# Substitutions in a minibinder against a tetratricopeptide repeat protein

The target is a tetratricopeptide repeat protein from Gammaproteobacteria.

Target sequence: MQNWERLTRQANRAYSSHAFSDAVDLNRQALAQAEMSFDDDFHRDAESAVAAAAVSFLNIAESYTALGDFVSANTQYESAMNFLQTIITRTDVDDEQHNLIMRTATHIRFEWELFTQSHSKNITAQSKILMQALSSAVSSSKAAIHH

Starting binder sequence: MTEEEARAELRRIALEFFKLGREGFRRFANSDDEPPEGDIKKKAKALLRFMGNPQDPESIRRELDDIAEALRILDGEDDPEGKEILARIRRMKA

Every structure and binding outcome here comes from computation rather than measurement.

## Mutant 1: F28→V + F50→E

Checked in silico, F28→V + F50→E looks like a large downgrade from the starting design. Binder F28, in helix 1, has no stable target contact beforehand, while loop residue F50 rests against target H107. The mutant cannot be placed reliably on the target. Charging a hydrophobic contact may be costly, as may shrinking F28, and the starting design stays.

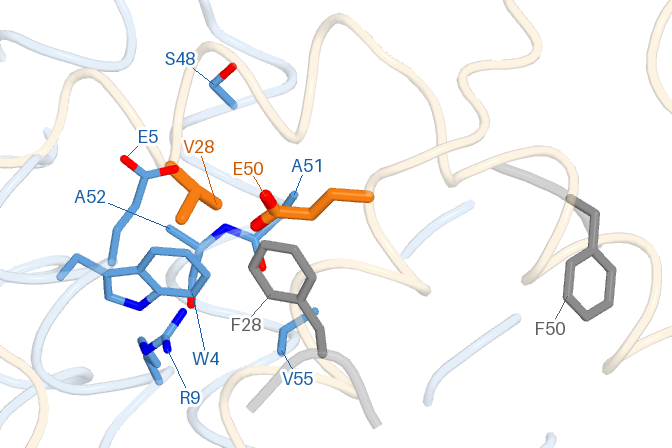
F28→V + F50→E overlaid on the earlier pose, with old side chains gray, new ones orange, and target residues including W4, R9 and V55 blue. Here and below, any dashes link polar atoms that lie close in one sampled model; a bond that most other predictions lack is treated as absent in the text.

## Mutant 2: F25→E + A44→S

F25→E + A44→S is predicted to weaken binding relative to the starting design. Binder F25, in helix 1, lies against target T8, N12 and V55, and A44, in helix 2, also meets V55. The polar replacements only graze the target, suggesting that this patch needs nonpolar cover. Neither is kept.

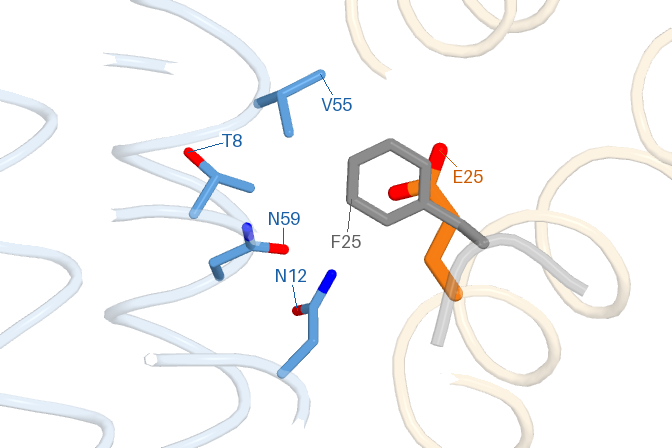
F25→E with target T8, N12, V55 and N59.

## Mutant 3: R11→Q + D32→P

With R11→Q + D32→P, the binder is expected to bind about equally well. In helix 1, glutamine loses most of R11's contact with target F110, and in the loop, proline gives up D32's faint contact with target R9. A new salt bridge from binder E34 to R9 may compensate. The starting design remains the best design so far.

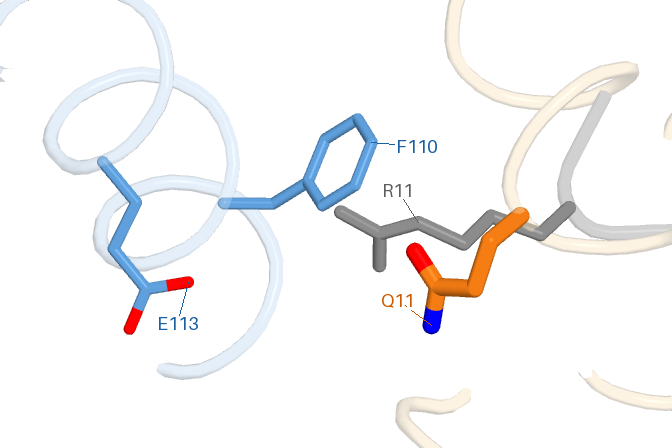
R11→Q with target F110 and E113.

## Mutant 4: A44→V + L48→F

In silico, A44→V + L48→F looks like a downgrade. V44 adds target W4 and A51 to its contact with V55, and loop residue F48 adds target A54 to leucine's A51, V55 and H107. However, binder F25 loses V55, and D33 and G38 lose backbone hydrogen bonds to the target. Enlarging both residues around V55 may crowd the interface, and the pair is dropped.

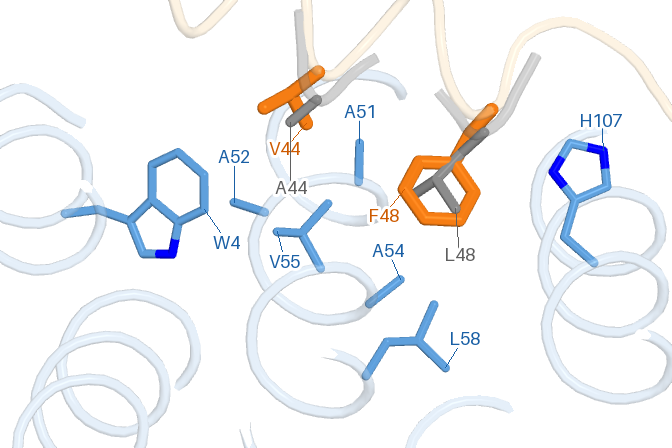
A44→V + L48→F with target W4, A51, A54, V55 and H107.

## Mutant 5: A29→L + L48→F

A29→L + L48→F is predicted to strengthen binding relative to the starting design. In helix 1, L29 keeps alanine's contact with target N12 but loses those with R9 and R13. F48 retains A51, V55 and H107, reaches A54, L58 and T104, and gains a backbone hydrogen bond with target R103.

The ring plausibly fills this space better when binder position 44 stays small, although L29 may also contribute. This becomes the best design so far.

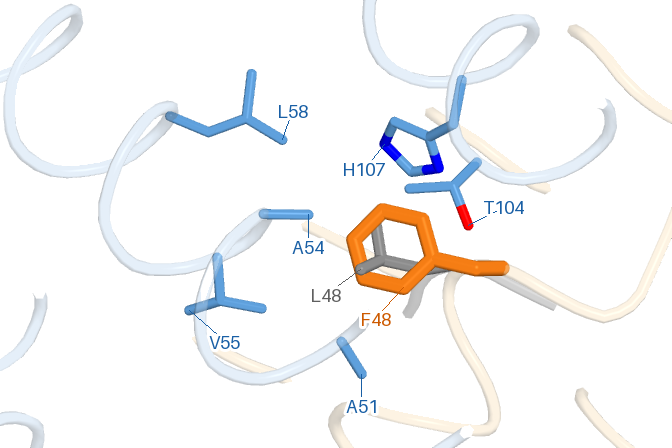
L48→F with target A51, A54, V55, L58, T104 and H107.

## Mutant 6: R22→A + F50→A

If R22→A + F50→A is made, predicted binding is far worse than for the best design so far. Binder R22, in helix 1, hydrogen bonds to target N59 and forms salt bridges with E62 and E111, whereas F50 only brushes target R103 at this stage. The mutant has no dependable bound model. Losing the charge that suits this acidic patch is a likely cause, though F50 changes too. Both substitutions are discarded.

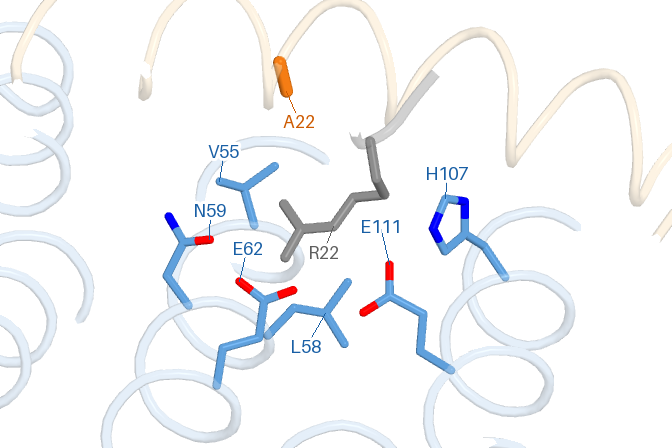
R22→A overlaid on the earlier pose, with target N59, E62, H107 and E111.

## Mutant 7: R22→H + E34→W

Modelling makes R22→H + E34→W look like a severe downgrade. Histidine is shorter than arginine and mostly neutral, so it probably cannot bridge target E62 and E111. Tryptophan adds bulk at a binder loop position that only skims target R9. The mutant's placement is too uncertain to show new contacts, and mutant 5 stays.

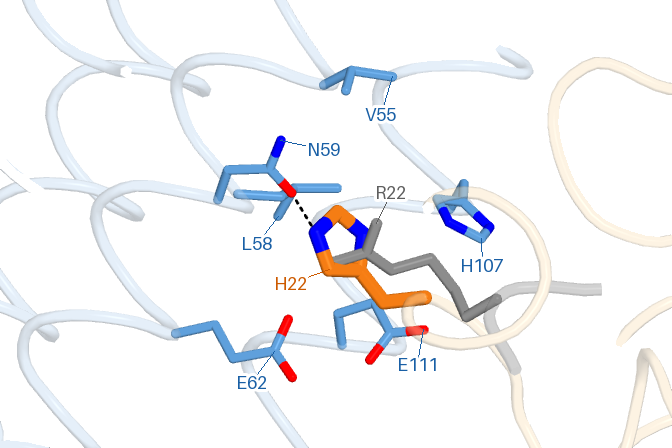
R22→H with target N59, E62, H107 and E111.

## Mutant 8: F25→Y + P35→Y

F25→Y + P35→Y is expected to leave the binder much weaker than the best design so far. Like their predecessors, Y25 meets target V55 and loop residue Y35 meets target R9. Elsewhere, binder D32 loses its salt bridge to target R13, and D33 and I40 lose backbone hydrogen bonds with R9 and E5. Proline may hold the loop in shape, or the hydroxyl at position 25 may fit poorly. Neither tyrosine is kept.

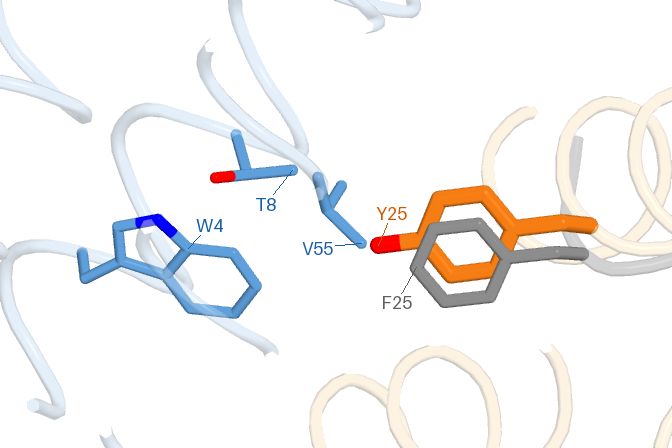
F25→Y with target W4, T8 and V55.

## Mutant 9: F18→V + K41→M

With F18→V + K41→M, the binder is predicted to bind better. In helix 1, V18 keeps target H107 and F110 and trades T106 for E111. In helix 2, M41 keeps lysine's contact with target W4 and its backbone hydrogen bond with E5, while its packing moves from E5 to M1, S48 and A52.

An uncharged, flexible side chain plausibly suits this largely nonpolar site, but the credit cannot be divided between the substitutions. Both enter the best design so far.

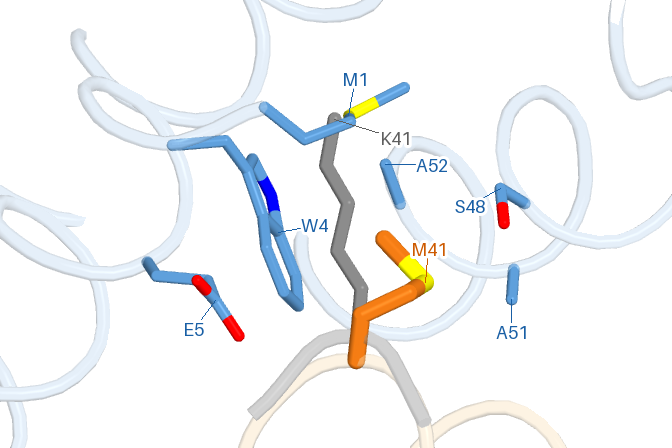
K41→M with target M1, W4, E5, S48 and A52.

## Mutant 10: N30→D + M41→L

Computationally, N30→D + M41→L looks like a wash. D30, in helix 1, keeps asparagine's hydrogen bond to target S16 and adds one to N12. L41 holds target W4, E5 and S48 but loses M1 and A52. The gains and losses may cancel, and mutant 9 stays.

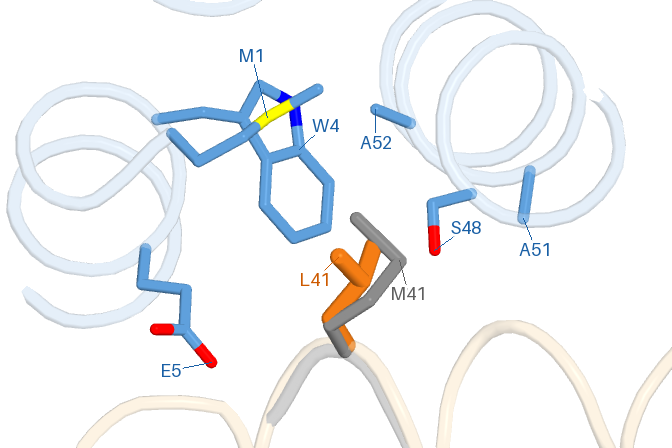
M41→L with target M1, W4, S48 and A52.

## Mutant 11: F50→E + G52→N

F50→E + G52→N is predicted to weaken binding sharply. In the best design so far, binder F50 lies against target T106 and F110. Glutamate makes no lasting contact there, and loop residue N52, like glycine, scarcely reaches T106. The binder shifts on the target, and F48 loses its backbone hydrogen bond with R103.

Together with mutant 1, this suggests that a negative charge suits position 50 poorly, although neither mutant tests it alone. The pair is dropped.

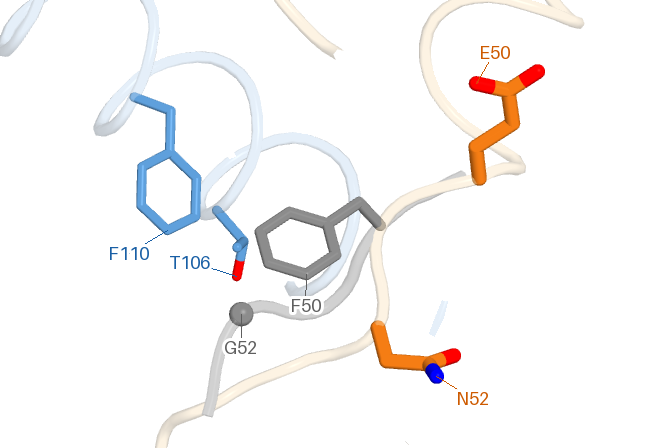
F50→E + G52→N with target T106 and F110.

## Mutant 12: R26→P + N53→S

If R26→P + N53→S is made, the binder is expected to bind worse. Binder R26 hydrogen bonds with target N12, leans on Y15 and forms a salt bridge with E62. Proline keeps only the Y15 contact and, lacking a backbone NH, may also distort helix 1. Loop residue 53 loses just a marginal contact with target S136, so proline is the likelier cause. Neither is carried forward.

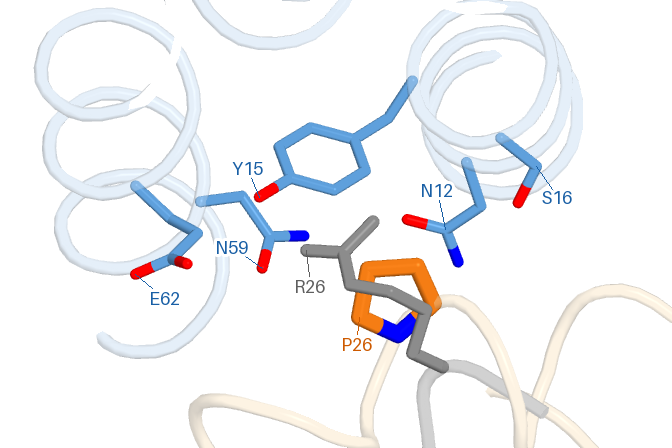
R26→P with target N12, Y15 and E62.

## Mutant 13: R49→A + G76→V

Checked in silico, R49→A + G76→V looks like an upgrade. Both positions lie in binder loops. Residue 49 only grazes target R103 before and after, and residue 76 has no stable target contact in either form. Binder D32 regains its salt bridge with target R13, but contacts at the substituted positions do not explain the gain. This becomes the best design so far.

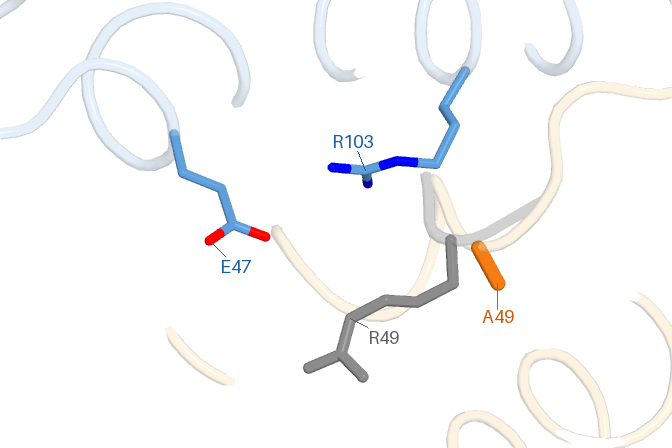
R49→A with target E47 and R103.

## Mutant 14: D33→E + F50→L

D33→E + F50→L is predicted to leave binding about unchanged. Loop residue E33 preserves the backbone hydrogen bond with target R9, and L50 still covers target T106 and F110. Binder F48 and M51 shed some packing, yet leucine seems an adequate hydrophobic substitute in this pairing. Mutant 13 stays.

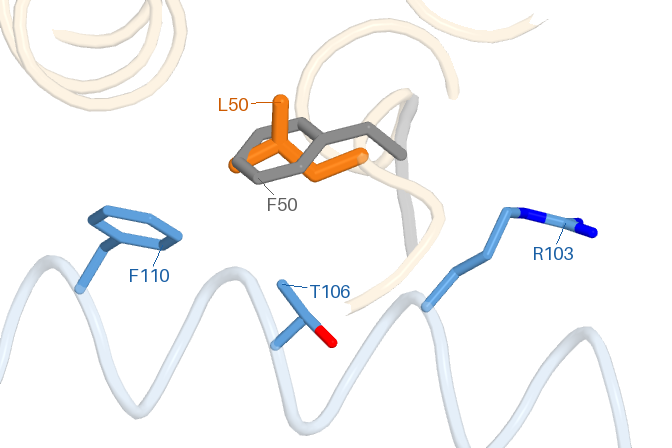
F50→L with target R103, T106 and F110.

## Mutant 15: R11→L + F48→M

With R11→L + F48→M, the binder is predicted to bind worse. L11 still touches target F110 but cannot form arginine's salt bridge with E113. M48 keeps target V55 and H107 while losing A51, A54, L58, T104 and the backbone hydrogen bond with R103. Either the missing charge or the missing ring could account for the decline, and neither substitution is kept.

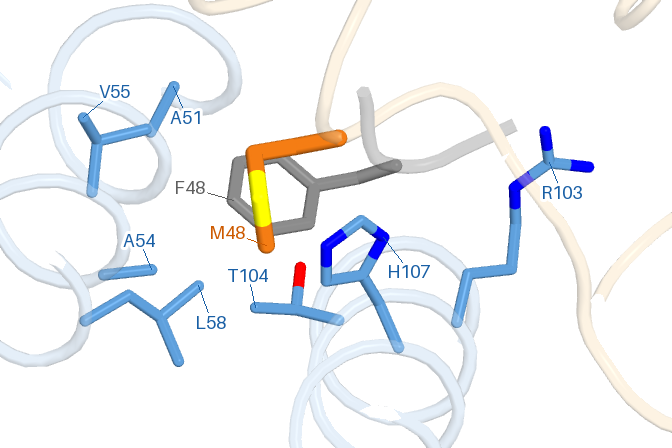
F48→M with target A51, A54, V55, L58, T104 and H107.

## The resulting design

The best design overall is mutant 13, which carries F18→V + A29→L + K41→M + L48→F + R49→A + G76→V. It is predicted to bind far better than the starting design, and its interface is modelled with confidence.

Final binder sequence: MTEEEARAELRRIALEFVKLGREGFRRFLNSDDEPPEGDIMKKAKALFAFMGNPQDPESIRRELDDIAEALRILDVEDDPEGKEILARIRRMKA

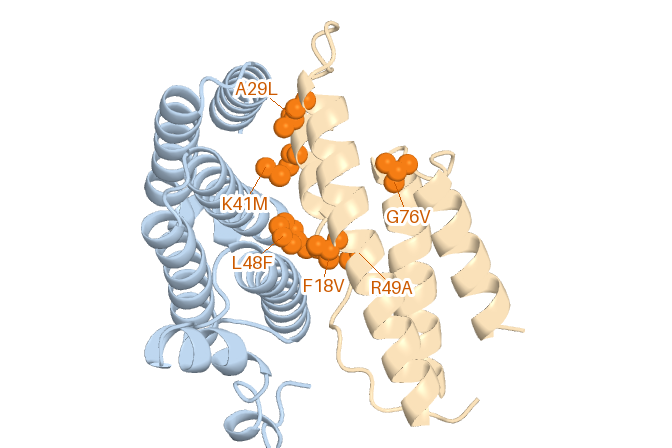
The whole final complex, with the target pale blue, the binder pale orange, and side chains that differ from the start as orange spheres.

## What this target wants from a binder

The predictions favor a hydrophobic center, with binder F25 against target V55 and F48 spanning A51, A54, V55, L58, T104 and H107, while binder position 44 stays alanine. On one side, methionine or leucine at binder position 41 covers target W4. On the other, binder L15, V18 and phenylalanine or leucine at position 50 surround target F110.

Around this center, the predictions favor arginines facing target glutamates: binder R22 with E62 and E111, R26 with E62 and, less certainly, R11 with E113. They also favor preserving the binder loop around P35, which hydrogen bonds to target E5, R9 and R13.

The changes to avoid are glutamate at binder position 25 or 50, loss of R22, proline at 26, tyrosines at 25 and 35 together, methionine at 48, and valine at 44 alongside F48. Because the substitutions come in pairs, each preference at a single position remains an inference.